# Shaping an antibody against a helix-turn-helix regulator

A lone tryptophan, with an arginine beside it on the same helix, marks the site of interest on this target, a helix-turn-helix transcriptional regulator from Caulobacteraceae. Every structure and outcome here is computed by a model, and none has been tested in the laboratory.

Target sequence: MRLAEYRKSLGQTQKQVATALGLKSKGLISMIEAGVRPASLRLALKIERWSQGKVPASEISAEAKALLDHPAEGRA

Starting antibody Fv: VH: EVQLVESGGGLVQPGGSLRLSCAASGFTIGDANMSWVRQAPGKGLEWVANIGSVEGNTYYLDSLKGRFTISRDNAKNSLYLQMNSLRAEDTAVYYCARIDVLLLGALDPWGQGTLVTVSS VL: DIQMTQSPSSLSASVGDRVTITCRASQGILILLAWYQQKPGKAPKLLLYAADDLESGVPSRFSGSGSGTDFTLTISSLQPEDFATYYCQQSRSFSLTFGQGTKVEIK

In silico complex, binder last:
């Protein structure tokens, strides 16, 4: 699910989500939702956990996607 | 200041039931992901159960499904663990803890723990 | 389930020693690893999260490293208050798991 879809399903504003993620303002959330800027790995992982997995980190972070696409670790 | 206080531990016979409580202060428990973690005497930490903040999804250690139920009461700002069909191996100190999104799923804070002893 | 294996299970060390504890995940957990210190009769205390981020108020002699499956906690110069049991914990899964613990004892 995309970040904006999930946030709206909860009836939350971009500011409310920014506050829940420890951000100073909604600007970074707005840019991520618009596709203007990918999230950092750590922010993407916060969003994934905040959304209980509904917004995967790989959806919003190129670094997370690259790490999950090339799993050098953890696969038997 | 953020604080968690467990209560409800005690001595119980095998097959018995107990309900543990965890009172939260300094934050709204309904907005948090919460966890129970136990530690048998002289043993390591074992995760028991989680409850999510938004949709209230619950997750349990597989061996405890059907016997233990995690819940919360937002009006009392409290987390609960209902423990049924208790066995000797359930003897442990039970901690409640907050699962912190900003800490990427680390547990902070922890309560002081409450001892459950299951003995005939 | 993601199994977490700590090594060693226990160690003896002197004040001033460099101590290294390892934690291995049974599958990749990215950086989603926390470290805890526990003293007898006390609740665990968070030391590090996200593999290498130091929790507020934790001394800088504690450091972490690793990603994927292999993680390390280092105490650069062991102090008397550092004799305790240390646990790692993964949060890649919503079903959390802990390592079995590493007891650090005075030599």
């Amino acid at each position: 699910m995309r970040l904006a879809e999930y946030r709206k399903s909860l009836g939350q504003t971009q500011k409310q989500v920014a506050t829940a993620l420890g951000l100073k303002s909604k600007g970074l959330i707005s840019m991520i939702e618009a596709g203007v800027r990918p999230a950092s790995l750590r922010l993407a992982l916060k969003i994934e956990r905040w959304s209980q997995g509904k917004v995967p980190a790989s959806e919003i972070s190129a670094e997370a996607k690259a790490l999950l696409d090339h799993p050098a670790e953890g696969r038997a | 200041e953020v604080q968690l206080v467990e209560s409800g531990g005690g001595l119980v016979q095998p097959g018995g039931s107990l309900r543990l409580s965890c009172a939260a202060s300094g934050f709204t428990i309904g907005d948090a992901n919460m966890s129970w973690v136990r530690q048998a005497p002289g043993k390591g930490l074992e995760w028991v159960a989680n409850i999510g903040s938004v949709e209230g999804n619950t997750y349990y250690l597989d061996s405890l499904k059907g016997r233990f139920t995690i819940s919360r009461d937002n009006a009392k700002n409290s987390l609960y663990l209902q423990m049924n069909s208790l066995r000797a191996e359930d003897t442990a100190v039970y901690y409640c803890a907050r699962i912190d999104v900003l800490l990427l799923g680390a547990l902070d804070p922890w309560g002081q723990g409450t001892l459950v002893t299951v003995s005939s | 389930d993601i199994q977490m294996t700590q090594s060693p299970s226990s160690l003896s060390a002197s004040v001033g020693d460099r101590v290294t504890i390892t934690c291995r995940a049974s599958q990749g957990i990215l950086i989603l690893l926390a470290w805890y210190q526990q003293k007898p009769g006390k609740a665990p205390k968070l030391l590090l999260y996200a593999a290498d981020d130091l929790e507020s108020g934790v001394p800088s002699r504690f450091s972490g490293s690793g990603s994927g499956t292999d993680f390390t906690l280092t105490i650069s110069s062991l102090q008397p208050e550092d004799f305790a049991t240390y646990y790692c914990q993964q949060s890649r899964s919503f079903s959390l798991t802990f390592g079995q613990g590493t007891k650090v004892e005075i030599k």

Numbering runs sequentially along each chain. Antibody residues are labelled heavy or light, and all others belong to the target. Each step modifies the current lead, initially the starting design, and is compared with it.

## 1. Heavy L102Y and light R92L

What do heavy L102Y and light R92L do together? The variant ranks far worse. In the lead, heavy L102 of CDR-H3 rests against L21 and G22, while light R92 of CDR-L3 forms a salt bridge with E48. Leucine cannot keep that bridge and tyrosine needs more room, but the model cannot place this variant reliably, so either could be responsible.

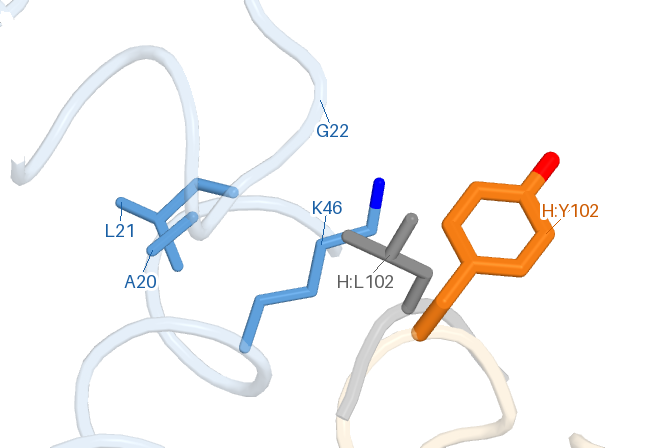
Heavy L102Y near target A20, L21, G22 and K46, with the old side chain gray, the new one orange and target residues blue. Here and below, any dashes link polar atoms that lie close in one sampled model; the discussion ignores those that don't recur across predictions.

## 2. Heavy L104G and G105N

How does CDR-H3 respond to heavy L104G with G105N? The calculation strongly disfavors the pair. Heavy L104 lies against L45 and K46, and heavy G105 only grazes R49. Glycine removes a hydrophobic side chain, while asparagine adds bulk next door. No dependable pose emerges to show which matters.

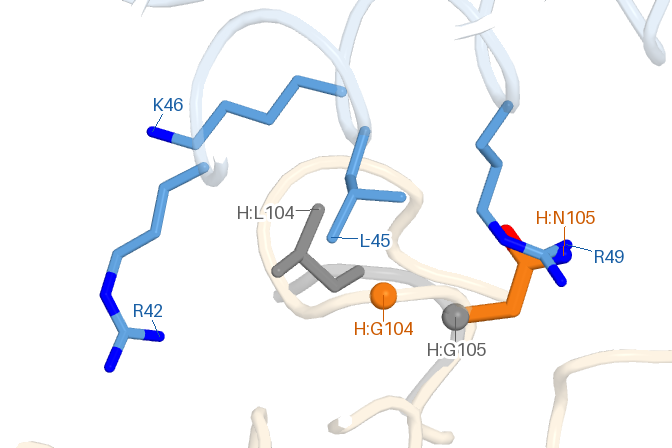
Heavy L104G and G105N, laid onto the earlier design's pose, near target R42, L45, K46 and R49.

## 3. Light L30F and S91T

What about light L30F with light S91T? This is a much poorer predicted binder. Light L30 of CDR-L1 meets a leucine patch of L45, L67 and L68, and light S91 makes a backbone hydrogen bond with R49. Both replacements are larger, so crowding is plausible, although the variant's position is too uncertain to tell.

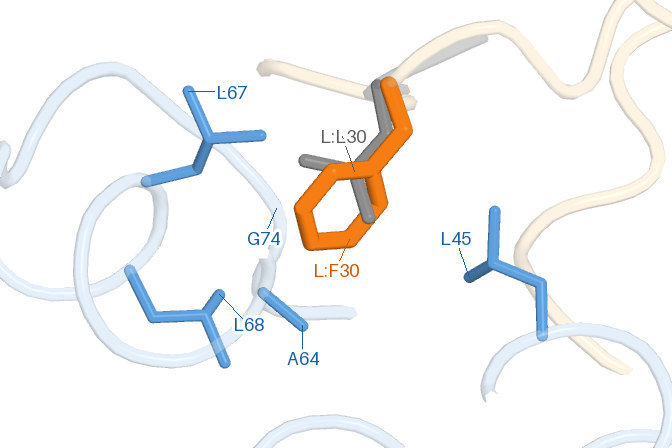
Light L30F near target L45, L67 and L68.

## 4. Heavy I99V

Does one carbon matter in heavy I99V? The variant is predicted to bind more tightly and becomes the current lead. The CDR-H3 isoleucine only brushes R49, and valine has no steady target contact. The gains lie elsewhere: heavy V101 packs against R49, heavy E55 packs against Y6, and light R92 makes a backbone hydrogen bond with R49. The smaller residue may let the surrounding loops settle more closely.

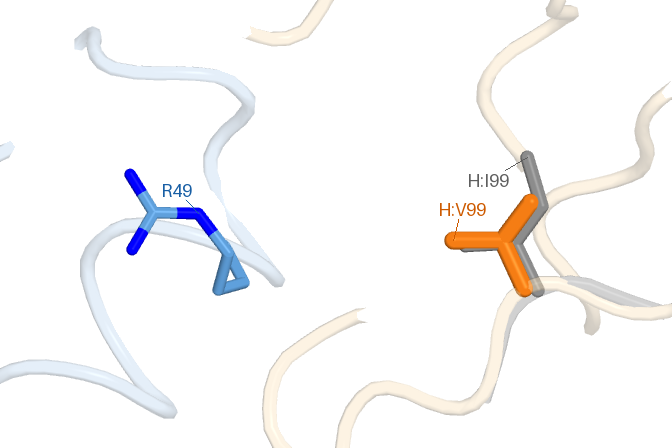
Heavy I99V near target R49.

## 5. Heavy Y59F and light S91G

What follows when heavy Y59F and light S91G each remove a hydroxyl? The modelled interface deteriorates. Heavy position 59, in CDR-H2, skims Q52 with either ring. Light S91 by now scarcely reaches R49, and glycine restores a backbone hydrogen bond there, but heavy V101 loses its packing against that arginine. The trade may be a poor one, though neither change is isolated.

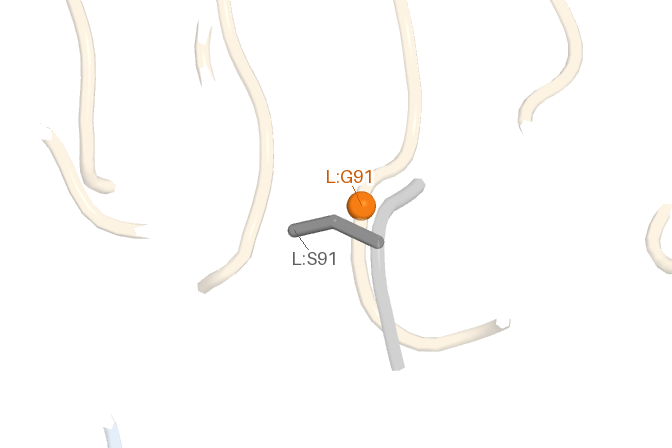
Light S91G, with no target residue close enough to be drawn.

## 6. Light F94Y

And if light F94Y adds a hydroxyl? The design is predicted to bind far more weakly. The CDR-L3 phenylalanine lies across R49, Q52 and G53. Tyrosine hydrogen-bonds to the backbone of Q52 and G53 but packs only against Q52. The heavy E55 packing with Y6 and the light R92 backbone bond with R49 also disappear. Broad ring contact seems to be worth more here than new hydrogen bonds.

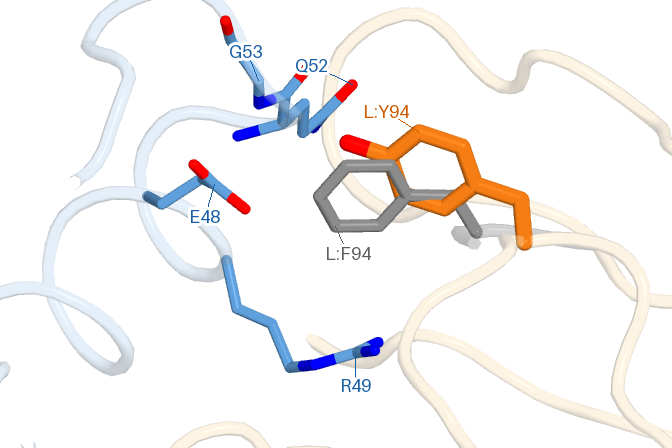
Light F94Y near target E48, R49, Q52 and G53.

## 7. Light L32D

What happens when light L32D puts a charge in CDR-L1? The ranking stays about the same, and the lead is retained. Leucine packs against L45, which aspartate hardly reaches. Heavy V54 loses L10, heavy E55 loses its packing with Y6, and light R92 loses its backbone bond with R49. The contacts do not explain why these losses cost so little.

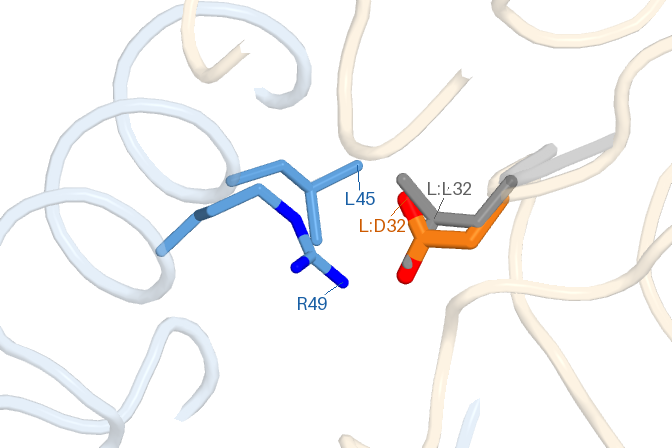
Light L32D near target L45 and R49.

## 8. Light D53E

Does length matter when light D53E keeps the charge? The variant ranks worse. Both acids form a salt bridge from CDR-L2 to R42, and glutamate adds packing against it. Farther away, light R92 loses its backbone bond with R49, though also an unfavorable closeness to that like charge. The longer side chain may nudge the light chain out of position.

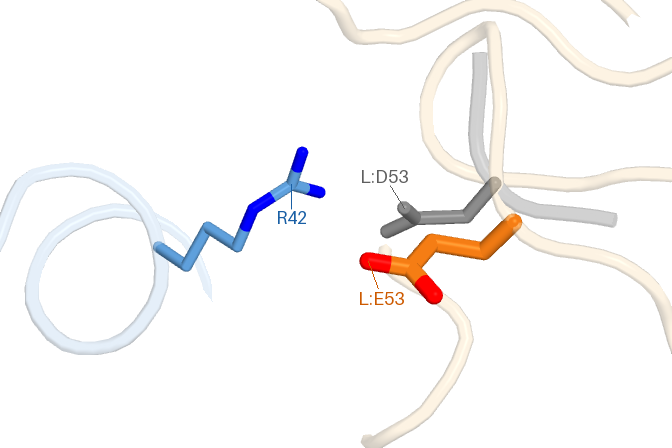
Light D53E near target R42.

## 9. Light S91G and F94L

How does CDR-L3 fare with light S91G and F94L? The calculation disfavors them. As in step 5, glycine gains a backbone bond with R49 while heavy V101 loses its packing there. Leucine keeps only Q52 from the surface that phenylalanine covers. Reduced packing around R49 is a reasonable explanation, and either change could contribute.

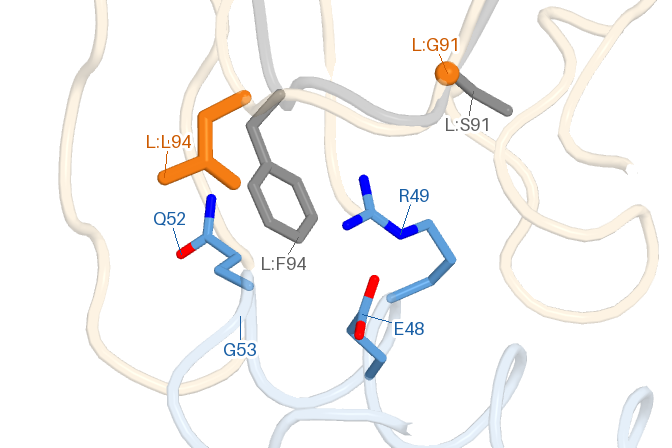
Light F94L and S91G near target E48, R49, Q52 and G53.

## 10. Heavy L104W

What does a large ring do in heavy L104W? The variant ranks far worse, and the model finds no convincing placement. Tryptophan probably cannot fit where leucine meets L45 and K46. Taken with step 2, this suggests a preference for a medium hydrophobic side chain, although the glycine there comes with a second change.

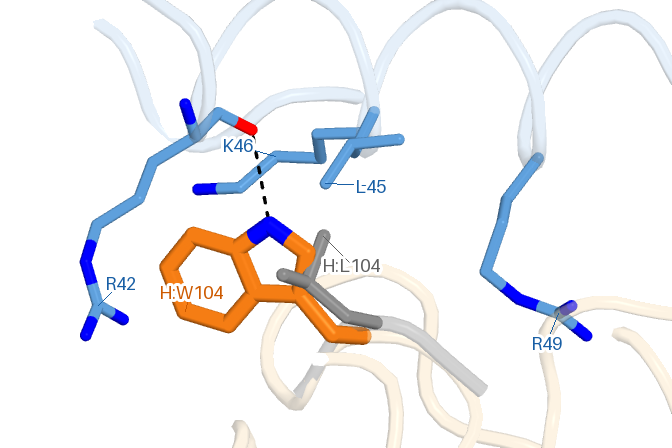
Heavy L104W near target R42, L45, K46 and R49.

## 11. Heavy N33L and light R92Y

What comes of heavy N33L with light R92Y? Predicted binding is much weaker, with no trustworthy pose. Heavy N33 of CDR-H1 has only a glancing contact with R49, whereas light R92 supplies the salt bridge with E48. Tyrosine removes the like charge near R49 but cannot form that bridge. The echo of step 1 suggests the arginine matters, though it is never replaced alone.

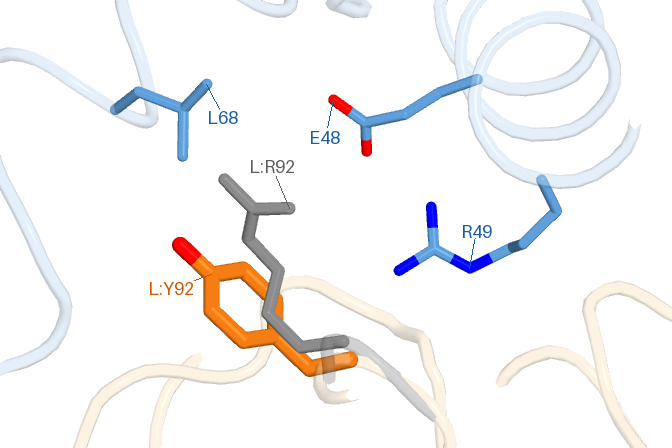
Light R92Y near target E48, R49 and L68.

## 12. Heavy G56Y and light I31E

Where do heavy G56Y and light I31E take the design? The modelled interface deteriorates sharply. Heavy G56 of CDR-H2 just reaches Q52, and tyrosine finds no steady partner. In CDR-L1, light I31 packs against R42 and L45, while glutamate gains a salt bridge with R42 and gives up L45.

Elsewhere, heavy N33 gains a hydrogen bond with Q52 and light L30 picks up L45, while light R92 loses its backbone bond with R49. The cost could lie in lost isoleucine packing or in loop strain from replacing glycine.

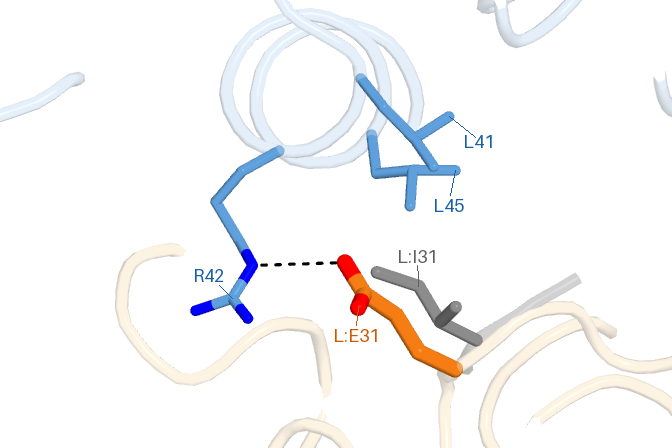
Light I31E near target L41, R42 and L45.

## 13. Heavy V101F

What does heavy V101F do in CDR-H3? It makes a poorer predicted binder. Valine nestles against K46, R49 and W50. Phenylalanine keeps R49 and W50 and reaches A20 and L21, but leaves K46, and heavy E55 stops packing against Y6. The ring may extend its reach at the expense of the overall fit.

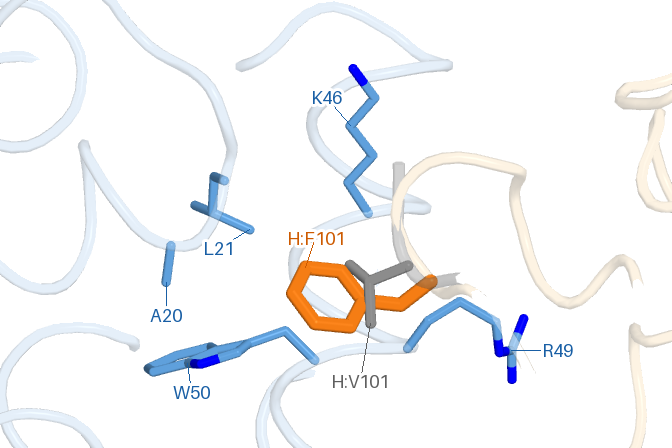
Heavy V101F near target A20, L21, K46, R49 and W50.

## 14. Heavy N57I and light D53N

How do heavy N57I and light D53N compare with the lead? The pair is favored by the calculation and becomes the current lead, with heavy I99V retained. In CDR-H2, isoleucine keeps asparagine's packing against Q52 and adds a backbone hydrogen bond, which must reflect positioning because its side chain cannot form one. Light N53 replaces the salt bridge to R42 with a hydrogen bond, while light D52 still supplies a negative charge.

Light F94 also gains packing against E48, and light R92 loses its backbone bond with R49. Neither change can take the credit alone.

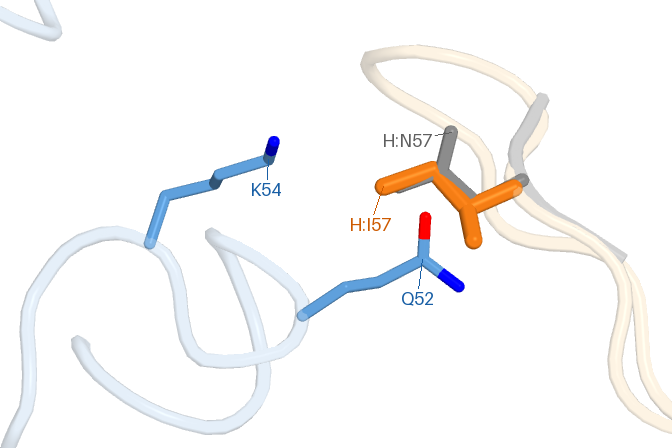
Heavy N57I near target Q52 and K54.

## 15. Heavy E55Y and light F94L

What is the effect of heavy E55Y with light F94L? The variant ranks far worse. Heavy E55 of CDR-H2 packs against Y6 and hydrogen-bonds to it, whereas tyrosine packs against Y6 and L10 and bonds to S9. Light L94 again keeps only Q52, giving up E48, R49 and G53.

Light L32 gains R49, but heavy V54 loses W50 and heavy L102 loses G22. The shrunken footprint at light 94 fits the earlier pattern, though heavy E55Y may share the cost.

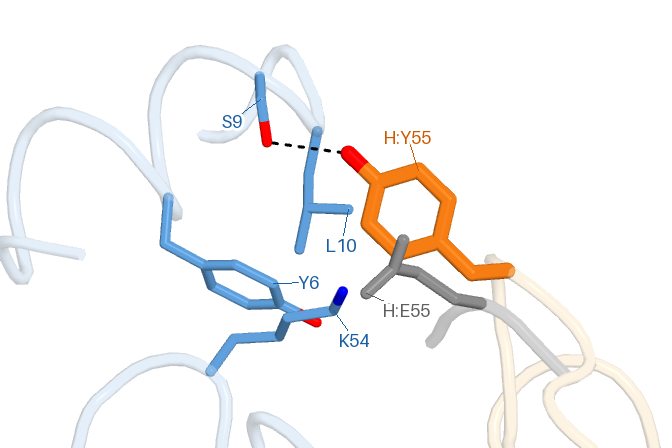
Heavy E55Y near target Y6, S9, L10 and K54.

## What this target wants

The best design carries heavy I99V, heavy N57I and light D53N. It ranks far better than the start, and its interface is predicted with confidence.

Final sequence: VH: EVQLVESGGGLVQPGGSLRLSCAASGFTIGDANMSWVRQAPGKGLEWVANIGSVEGITYYLDSLKGRFTISRDNAKNSLYLQMNSLRAEDTAVYYCARVDVLLLGALDPWGQGTLVTVSS VL: DIQMTQSPSSLSASVGDRVTITCRASQGILILLAWYQQKPGKAPKLLLYAADNLESGVPSRFSGSGSGTDFTLTISSLQPEDFATYYCQQSRSFSLTFGQGTKVEIK

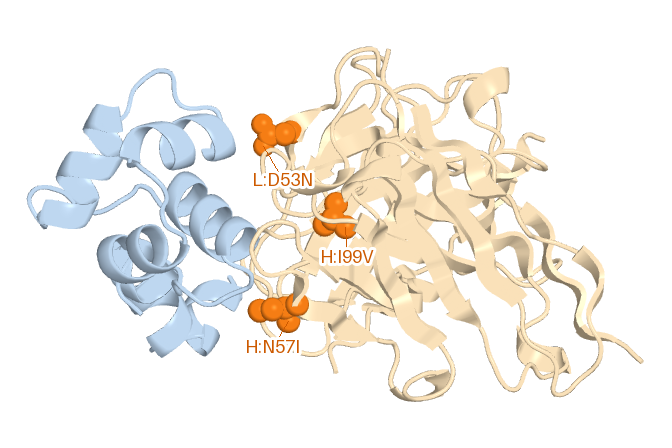
The final complex, with the target pale blue, the binder pale orange and the side chains that differ from the start as orange spheres.

The predictions favor modest aliphatic side chains against the helix running from R42 to W50, particularly valine at heavy 101 and leucine at heavy 104, with a compact valine nearby at heavy 99. Heavy V54, heavy L102, light L30 and light I31 extend the hydrophobic contact, while light 32 tolerates aspartate. Phenylalanine is preferred at light 94, where it covers E48, R49, Q52 and G53, and heavy I57 also meets Q52.

The favored polar contacts pair light R92 with E48, heavy E55 with Y6, and light D52 with R42. Light 53 appears to suit a short polar side chain, which need not be charged.

The calculations argue against large rings at heavy 101 and 104, tyrosine at light 94 and glutamate at light 53. Less certainly, because those changes come in pairs, they discourage replacing light S91 or R92. A new hydrogen bond or salt bridge tends not to pay in these models when existing packing is lost.